# Fitting a nanobody to the helices of an anti-sigma factor antagonist

A phenylalanine sits among leucines and valines on one helical face of this anti-sigma factor antagonist from Pseudomonadota. Serines and positively charged side chains share the surface, so a nanobody approaching it meets both oily and polar chemistry.

Target sequence: MNITEQSVNGVTVLRADGRIDSGNASGFEAALLAAIGTEGTRLVVDMAQLSYISSAGLRCLLVAAKAARVKRGSIALSAMAPHIREVFDVSGFSSLFEIHADAAAAVAALGG

Starting nanobody: QVQLQESGGGLVQPGGSLRLSCAASGFTLDDYWMSWVRQAPGEGREWVSTIEKLLEGSYYADSVKGRFTIARDNVKNTLYLLMDSLKSDDTAVYYCARFEWEALSFAYWGQGTQVTVSS

Here is the predicted structure of the unmutated complex.
């Protein structure tokens, strides 16, 4: 799993590359929380290059959403695979996140 | 054995109120992402509301926001849906469901309770 970070118009974009499973989920969570560590951070998690994300990886996103609220920041997701989007829709997880087709749309939505 | 049993459905006039209950056994309700899901005749299932402990949140579909309230009683191990200002579009079978993280889906469902809103 490779994670890259860049700033786009004051919005932090984390791009996760490869696969996230129970073996590396803690590293993914740490990267998310580090990105949110500054008060008011606007974060996009770009999922376009993820080949796989387990339930443990999805749970990390929920933890990050809570951390962002505590820090008065915001979080958006981009490029979610259709089968994962279906889980989000039927479970109500979609109500926790802004979900966009690509990173550029997500950055714009967060005021980038 | 995980079991979920809904009750409290019935016939009600538009603008009326109902309180649905879901008695849970075989697990501690507070430890799970618990939801109400409804299915109108001839339609697919529609997520209505979720309550969960991790984010200490309650979430609602746009179609019911402001009218429905999800709650739980951890002593009675029971989930509730308080429905106010009911409309004909709320007519459906209402299910209580437990989200299963391992399956990324609702793996446990009650039998459902019918809510009918008509004049």
């Amino acid at each position: 799993m490779n994670i890259t970070e860049q700033s786009v118009n004051g919005v932090t974009v984390l791009r996760a590359d490869g696969r996230i499973d129970s073996g590396n989920a803690s590293g993914f969570e740490a990267a998310l929380l580090a990105a949110i560590g500054t008060e008011g951070t606007r974060l996009v998690v770009d999922m376009a290059q993820l080949s796989y994300i387990s339930s443990a990886g999805l749970r990390c996103l929920l933890v990050a959403a809570k951390a962002a609220r505590v820090k008065r920041g915001s979080i958006a997701l981009s490029a979610m695979a259709p089968h994962i989007r279906e889980v989000f829709d039927v479970s109500g997880f979609s109500s926790l996140f802004e979900i966009h087709a690509d990173a550029a749309a997500a950055v714009a939505a967060l005021g980038g | 054995q995980v079991q979920l049993q809904e009750s409290g459905g019935g016939l009600v006039q538009p603008g009326g109120s109902l309180r649905l209950s879901c008695a849970a056994s075989g697990f501690t309700l507070d430890d799970y992402w618990m939801s109400w899901v409804r299915q109108a005749p001839g339609e697919g299932r529609e997520w209505v509301s979720t309550i969960e402990k991790l984010l200490e949140g309650s979430y609602y579909a746009d179609s019911v926001k402001g009218r429905f309230t999800i709650a739980r009683d951890n002593v009675k191990n029971t989930l509730y849906l308080l429905m106010d200002s009911l409309k004909s579009d709320d007519t459906a079978v209402y299910y209580c469901a437990r989200f299963e993280w391992e399956a990324l889906s609702f793996a446990y469902w009650g039998q459902g309770t019918q809510v009918t809103v008509s004049s």

All structures and binding effects here come from computational prediction, with none measured in a laboratory. Numbering runs sequentially along each chain and follows no antibody scheme.

The phenylalanine is target Phe93, and at the start it touches the binder's Trp33 in CDR1 and Phe99 and Trp101 in CDR3. Each mutant is compared with the parent sequence, meaning the best design up to that point.

## CDR1 and CDR2 around the target's leucines

Swapping binder Trp33 to Phe is predicted to be neutral, and the parent sequence stays. Both rings rest on target Leu62 and Phe93, but phenylalanine cannot make tryptophan's hydrogen bond to the target's Ser91 backbone. The preserved packing may be enough here.

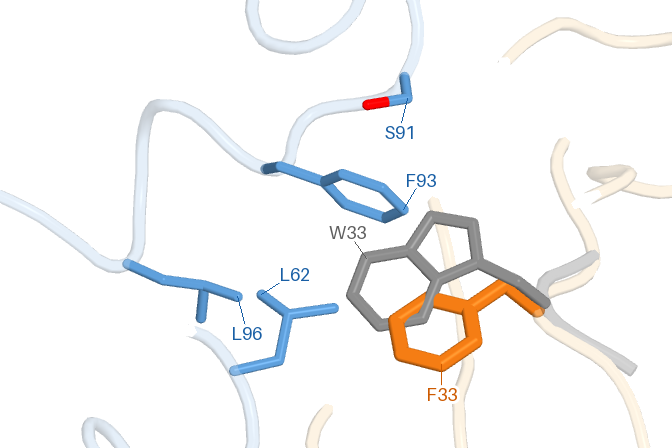
Binder Trp33 to Phe, with the old side chain gray, the new one orange, and target Leu62, Ser91, Phe93 and Leu96 blue. These views use one predicted model apiece and draw its polar contacts as dashes; the discussion ignores those that don't recur across predictions.

With Leu55 to Gln in CDR2, predicted affinity falls. Leucine lies against target Leu62 and Lys66, while the glutamine mutant has no reliable placement. A polar amide probably suits those hydrocarbon surfaces less well.

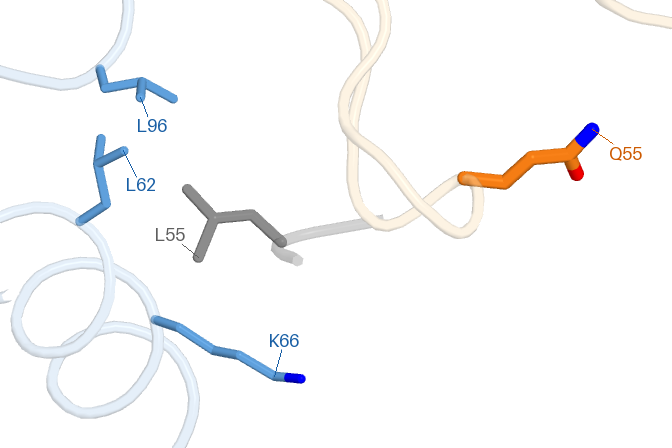
Binder Leu55 to Gln, overlaid on the parent pose beside target Leu62, Lys66 and Leu96.

Tyr59 to Ile, also in CDR2, is predicted to be beneficial and joins the parent sequence. Either side chain touches target Leu96, though compact, branched isoleucine may fit it better. Elsewhere, the binder's framework Trp47 trades target Val90 for Ser95, binder Thr50 loses its hydrogen bond to target Ser91, and binder Leu104 leaves target Val87.

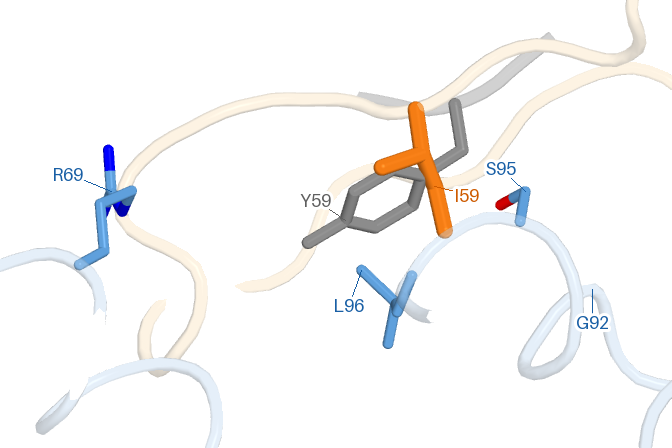
Binder Tyr59 to Ile near target Gly92, Ser95 and Leu96.

## CDR3 and the patch around Phe93

The binder's Trp101 to Lys mutant is predicted to bind far more weakly. Tryptophan covers target Arg59, Leu62 and Phe93, and its backbone hydrogen-bonds to target Ser55. Lysine yields no dependable complex, plausibly because it removes the broad ring and brings a positive charge near the arginine.

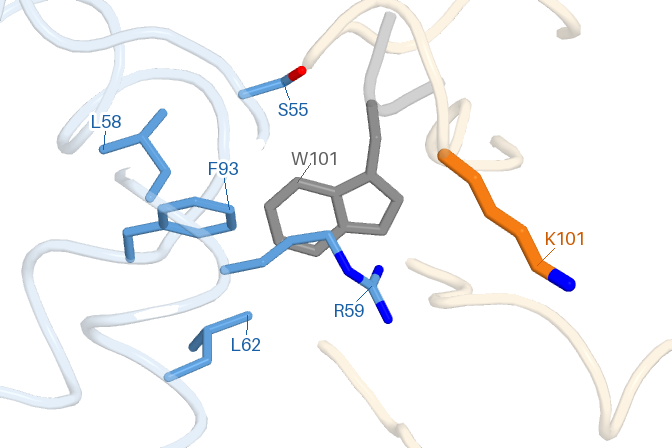
Binder Trp101 to Lys, overlaid on the parent pose near target Ser55, Arg59, Leu62 and Phe93.

Changing binder Trp101 to Leu is predicted to be deleterious. The mutant's position on the target is uncertain. Leucine is hydrophobic, but it may be too small to span target Arg59, Leu62 and Phe93 as tryptophan does.

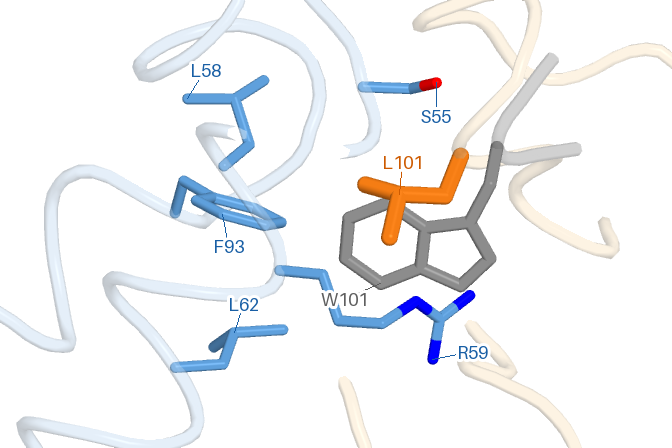
Binder Trp101 to Leu with target Arg59, Leu62 and Phe93.

When Leu55 to Asn in CDR2 accompanies Phe99 to Leu in CDR3, predicted affinity falls sharply. In the parent sequence, Leu55 now meets target Leu96, and Phe99 meets target Ser91 and Phe93. The mutant cannot be placed with confidence, and either loss of nonpolar surface could be responsible.

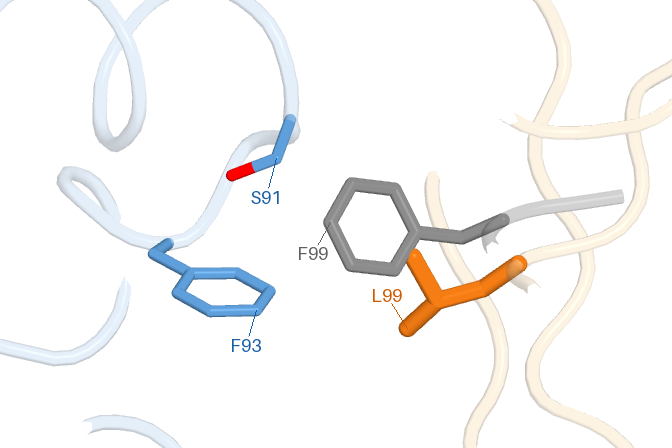
Binder Phe99 to Leu, overlaid on the parent pose beside target Ser91 and Phe93.

A CDR3 mutant combining Trp101 to Asp, Glu102 to Gln and Phe106 to Trp is predicted to bind much worse. Before the swaps, Glu102 only grazes target Ser55 and Phe106 leans on target Ser91. Afterward, no trustworthy arrangement emerges. Losing the ring at 101 is a likely contributor, though the swaps cannot be separated.

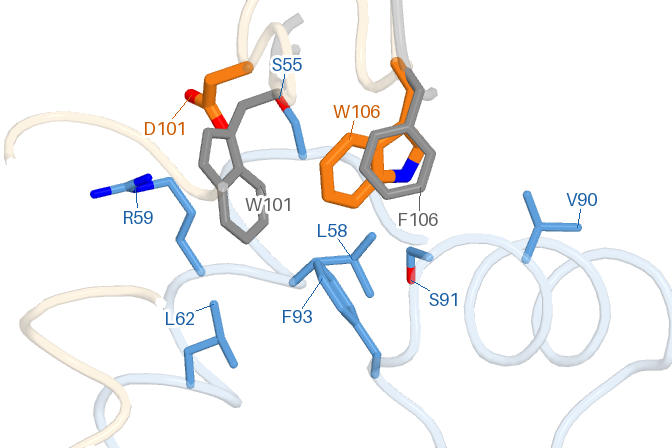
Binder Trp101 to Asp and Phe106 to Trp, overlaid on the parent pose near target Arg59, Val90, Ser91 and Phe93.

Binder Phe99 to Lys is predicted to be strongly deleterious. The ring that touches target Ser91 and Phe93 is gone, and the docking becomes uncertain. Burying a charge beside that phenylalanine is probably costly.

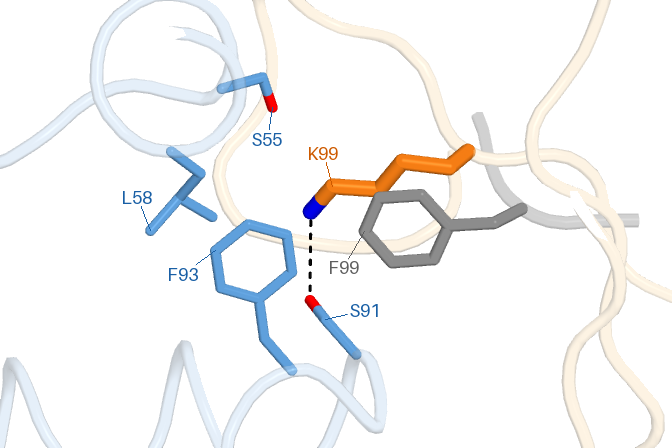
Binder Phe99 to Lys with target Ser55, Leu58, Ser91 and Phe93.

For binder Trp101 to Thr, predicted affinity falls steeply, with no convincing bound structure. Threonine presumably lacks the reach to cover target Arg59, Leu62 and Phe93. The parent sequence keeps its CDR3.

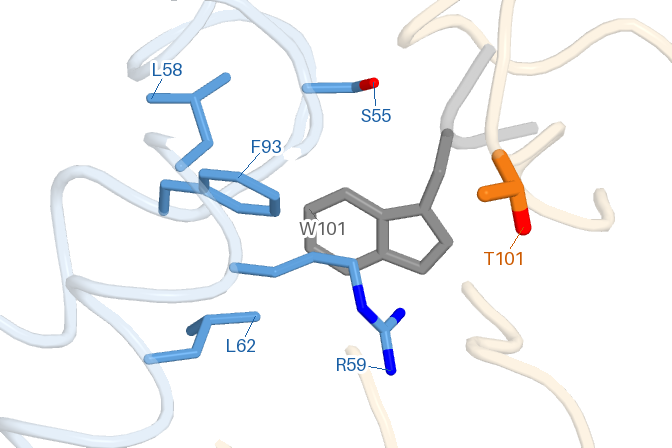
Binder Trp101 to Thr, overlaid on the parent pose beside target Arg59, Leu62 and Phe93.

## CDR2 along the Lys66 and Arg69 helix

Pairing Trp33 to Tyr with Leu55 to Tyr gives a nanobody predicted to bind more tightly, and both swaps carry forward. Tyr33 keeps the hydrogen bond to target Ser91 and the contact with Phe93, but gives up target Leu62 and Leu96. Where binder Leu55 reaches only target Leu96, Tyr55 also lies along Leu62, Ala65, Lys66 and Arg69, hydrogen-bonding to the arginine. The neighboring binder Glu56 gains a backbone hydrogen bond to that arginine too.

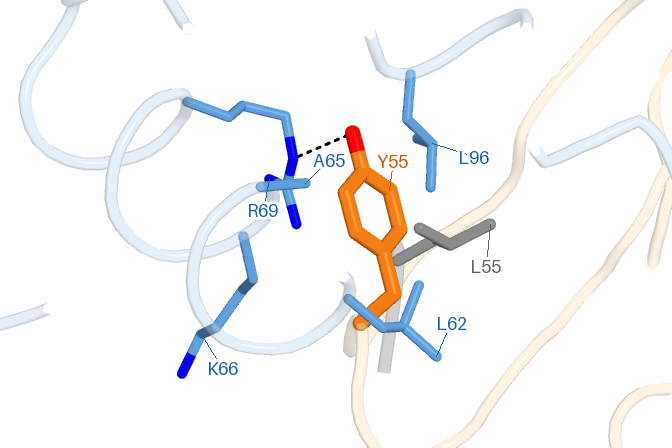
Binder Leu55 to Tyr among target Leu62, Ala65, Lys66, Arg69 and Leu96.

The reverse swap, binder Tyr55 to Leu, lowers predicted affinity. Leucine retreats to target Leu96 alone, and the hydrogen bonds to target Arg69 vanish. This isolates the value of Tyr55, whose ring and hydroxyl seem suited to a partly oily, partly charged helix.

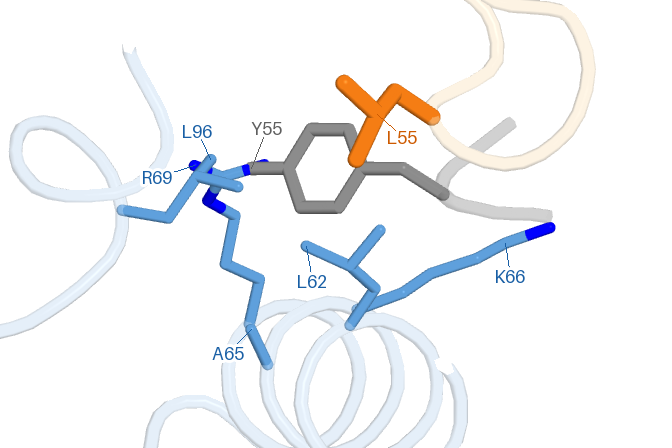
Binder Tyr55 to Leu among target Leu62, Ala65, Lys66, Arg69 and Leu96.

Together, Glu52 to Phe, Leu54 to Tyr and Tyr55 to Trp in CDR2 are predicted to be deleterious. Position 52 moves from target Leu62 to Leu96, neither Tyr54 nor Trp55 holds a lasting contact, and binder Glu56 loses its salt bridge to target Lys66. The loop may be unable to seat so much bulk.

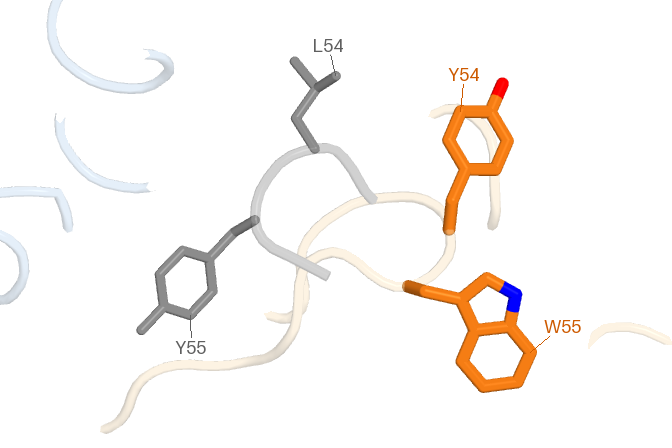
Binder Tyr55 to Trp and Leu54 to Tyr, with the parent overlaid on the mutant pose and no target residue near enough to draw.

The binder's Ile59 to Met mutant is predicted to bind worse, so isoleucine stays. Both residues touch target Leu96, and the contacts do not explain the difference.

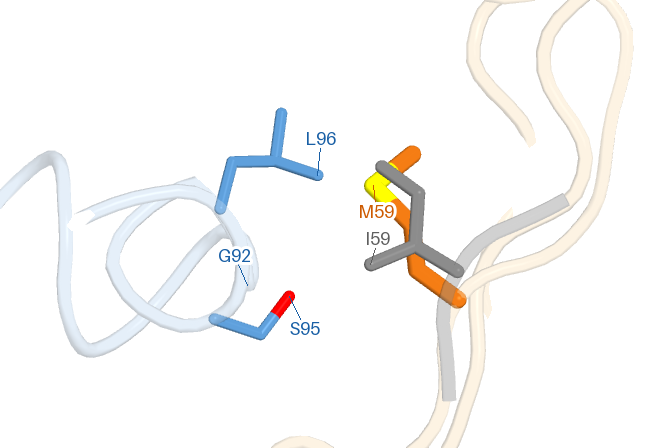
Binder Ile59 to Met beside target Gly92, Ser95 and Leu96.

## The rings around Ser91

Combining binder Tyr33 to Arg, Phe99 to His and Trp101 to Gln causes a large fall in predicted affinity. The parent's rings cover the region around target Ser91 and Phe93, but the mutant docks differently. Arg33 forms a salt bridge with target Glu29, His99 touches target Ala30, and Gln101 finds no consistent partner. The more polar set apparently no longer matches the original patch.

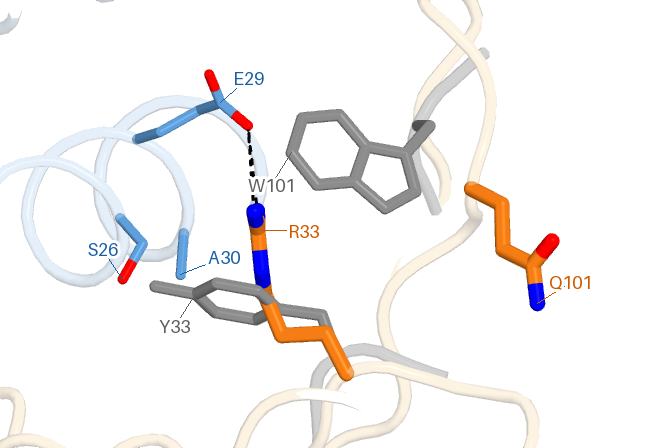
Binder Tyr33 to Arg and Trp101 to Gln, with the parent overlaid on the mutant pose near target Ser26, Glu29 and Ala30.

With binder Phe99 to Trp, predicted affinity rises, and the swap enters the parent sequence. The larger ring stays against target Ser91 and also reaches Val87, probably filling nonpolar space that phenylalanine leaves open.

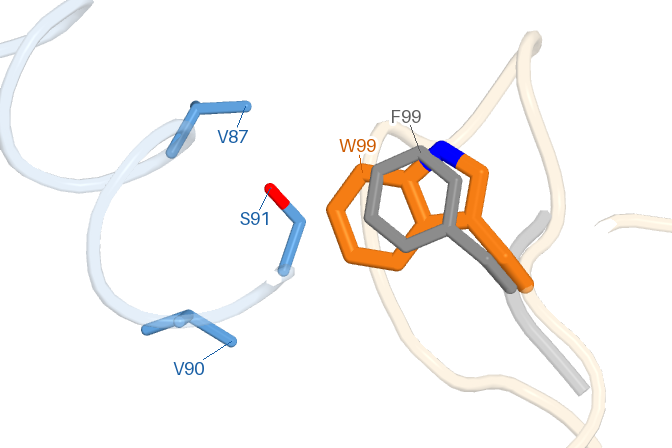
Binder Phe99 to Trp with target Val87, Val90 and Ser91.

## CDR1 and CDR2 beside Leu62

Binder Tyr33 to Trp plus Leu54 to Glu is predicted to be neutral, leaving the parent sequence unchanged. Trp33 retains target Ser91 and Phe93, while position 54 exchanges packing against target Arg59 for a backbone hydrogen bond to Lys66. Binder Glu56 gains a salt bridge to target Arg69, but binder Tyr55 shifts from target Ala65 and Lys66 toward Val63. These gains and losses may cancel.

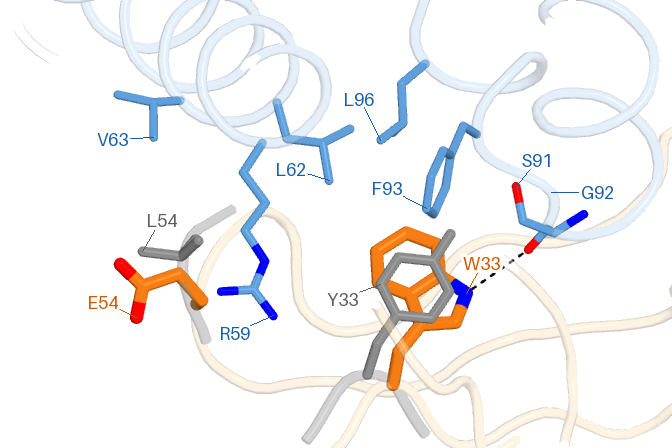
Binder Tyr33 to Trp and Leu54 to Glu near target Arg59, Leu62, Val63, Ser91 and Phe93.

On its own, binder Leu54 to Glu is predicted to weaken binding. It makes the same exchange of target Arg59 for Lys66, while binder Tyr33 loses its hydrogen bond to target Ser91. Some of the cost may therefore arise away from the swap.

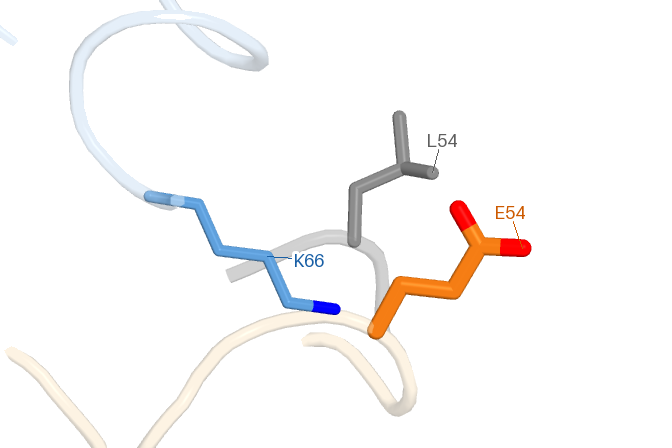
Binder Leu54 to Glu beside target Lys66, with the parent overlaid on the mutant pose.

Binder Tyr33 to Trp alone is predicted to be deleterious. Both rings touch target Leu62 and Phe93 and hydrogen-bond to Ser91, and the only evident loss is binder Glu52's contact with target Leu62. Two swaps that are each unfavorable are thus neutral together, so their predicted effects do not simply add.

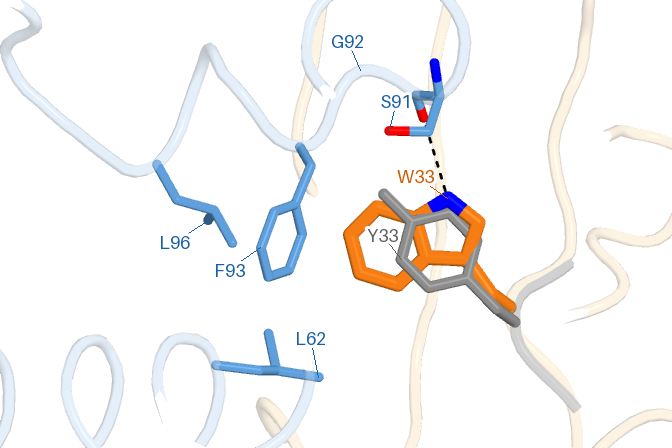
Binder Tyr33 to Trp with target Leu62, Ser91 and Phe93.

A nanobody carrying Tyr33 to Trp, Glu52 to Asp and Glu56 to Asp is predicted to bind better, and all three swaps are kept. Trp33 preserves the tyrosine's contacts, and Asp56 keeps the salt bridge to target Lys66 and the backbone hydrogen bond to Arg69. Asp52 only brushes target Leu62, which binder Trp101 no longer touches. The contacts do not account for the gain, although shorter acids might help CDR2 accommodate the larger ring at 33.

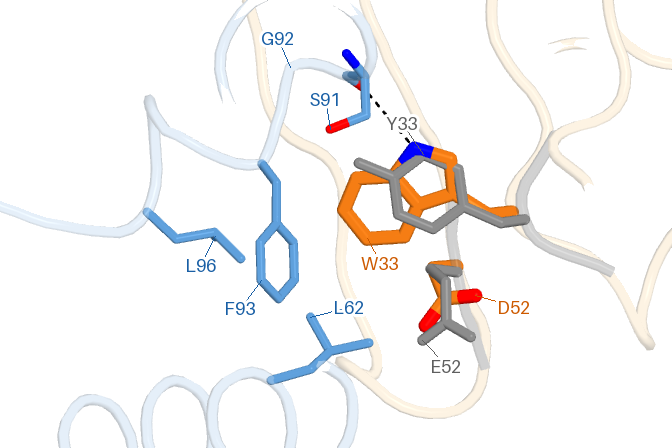
Binder Tyr33 to Trp and Glu52 to Asp near target Leu62, Ser91, Phe93 and Leu96.

## The whole interface

That mutant is the best design overall and is predicted to bind far better than the start. Its net swaps are Glu52 to Asp, Leu55 to Tyr, Glu56 to Asp, Tyr59 to Ile and Phe99 to Trp, and its interface is modelled with confidence.

Final nanobody: QVQLQESGGGLVQPGGSLRLSCAASGFTLDDYWMSWVRQAPGEGREWVSTIDKLYDGSIYADSVKGRFTIARDNVKNTLYLLMDSLKSDDTAVYYCARWEWEALSFAYWGQGTQVTVSS

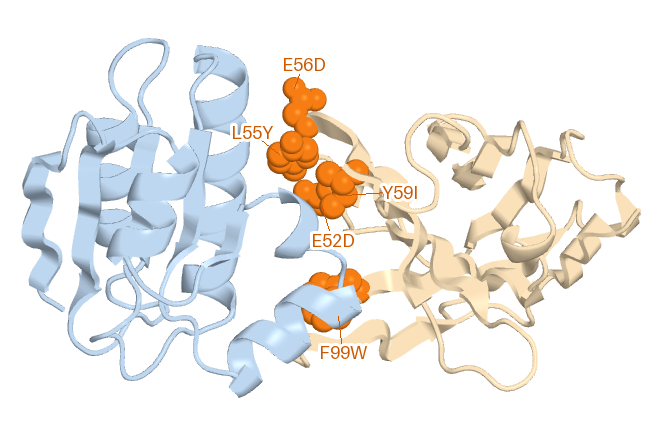
The final complex, with the target pale blue, the binder pale orange and side chains that differ from the start as orange spheres.

The predictions favor large aromatic side chains over the target's Val87, Ser91 and Phe93 patch. That means tryptophan at binder positions 99 and 101, and a ring at 33 whose best identity depends on CDR2. Binder Trp47, Leu104 and Phe106 complete the cover, and both Trp33 and Trp47 hydrogen-bond to the target's Ser91 backbone.

In CDR2, they favor tyrosine at 55 along the helix bearing target Arg69, leucine at 54, and isoleucine at 59 against target Leu96. An acid at 56 pairs with target Lys66, and the best combination has aspartates at 52 and 56 alongside Trp33. The predictions disfavor smaller or charged replacements at 101, lysine at 99, losing the tyrosine at 55, and crowding CDR2 with several bulky rings at once.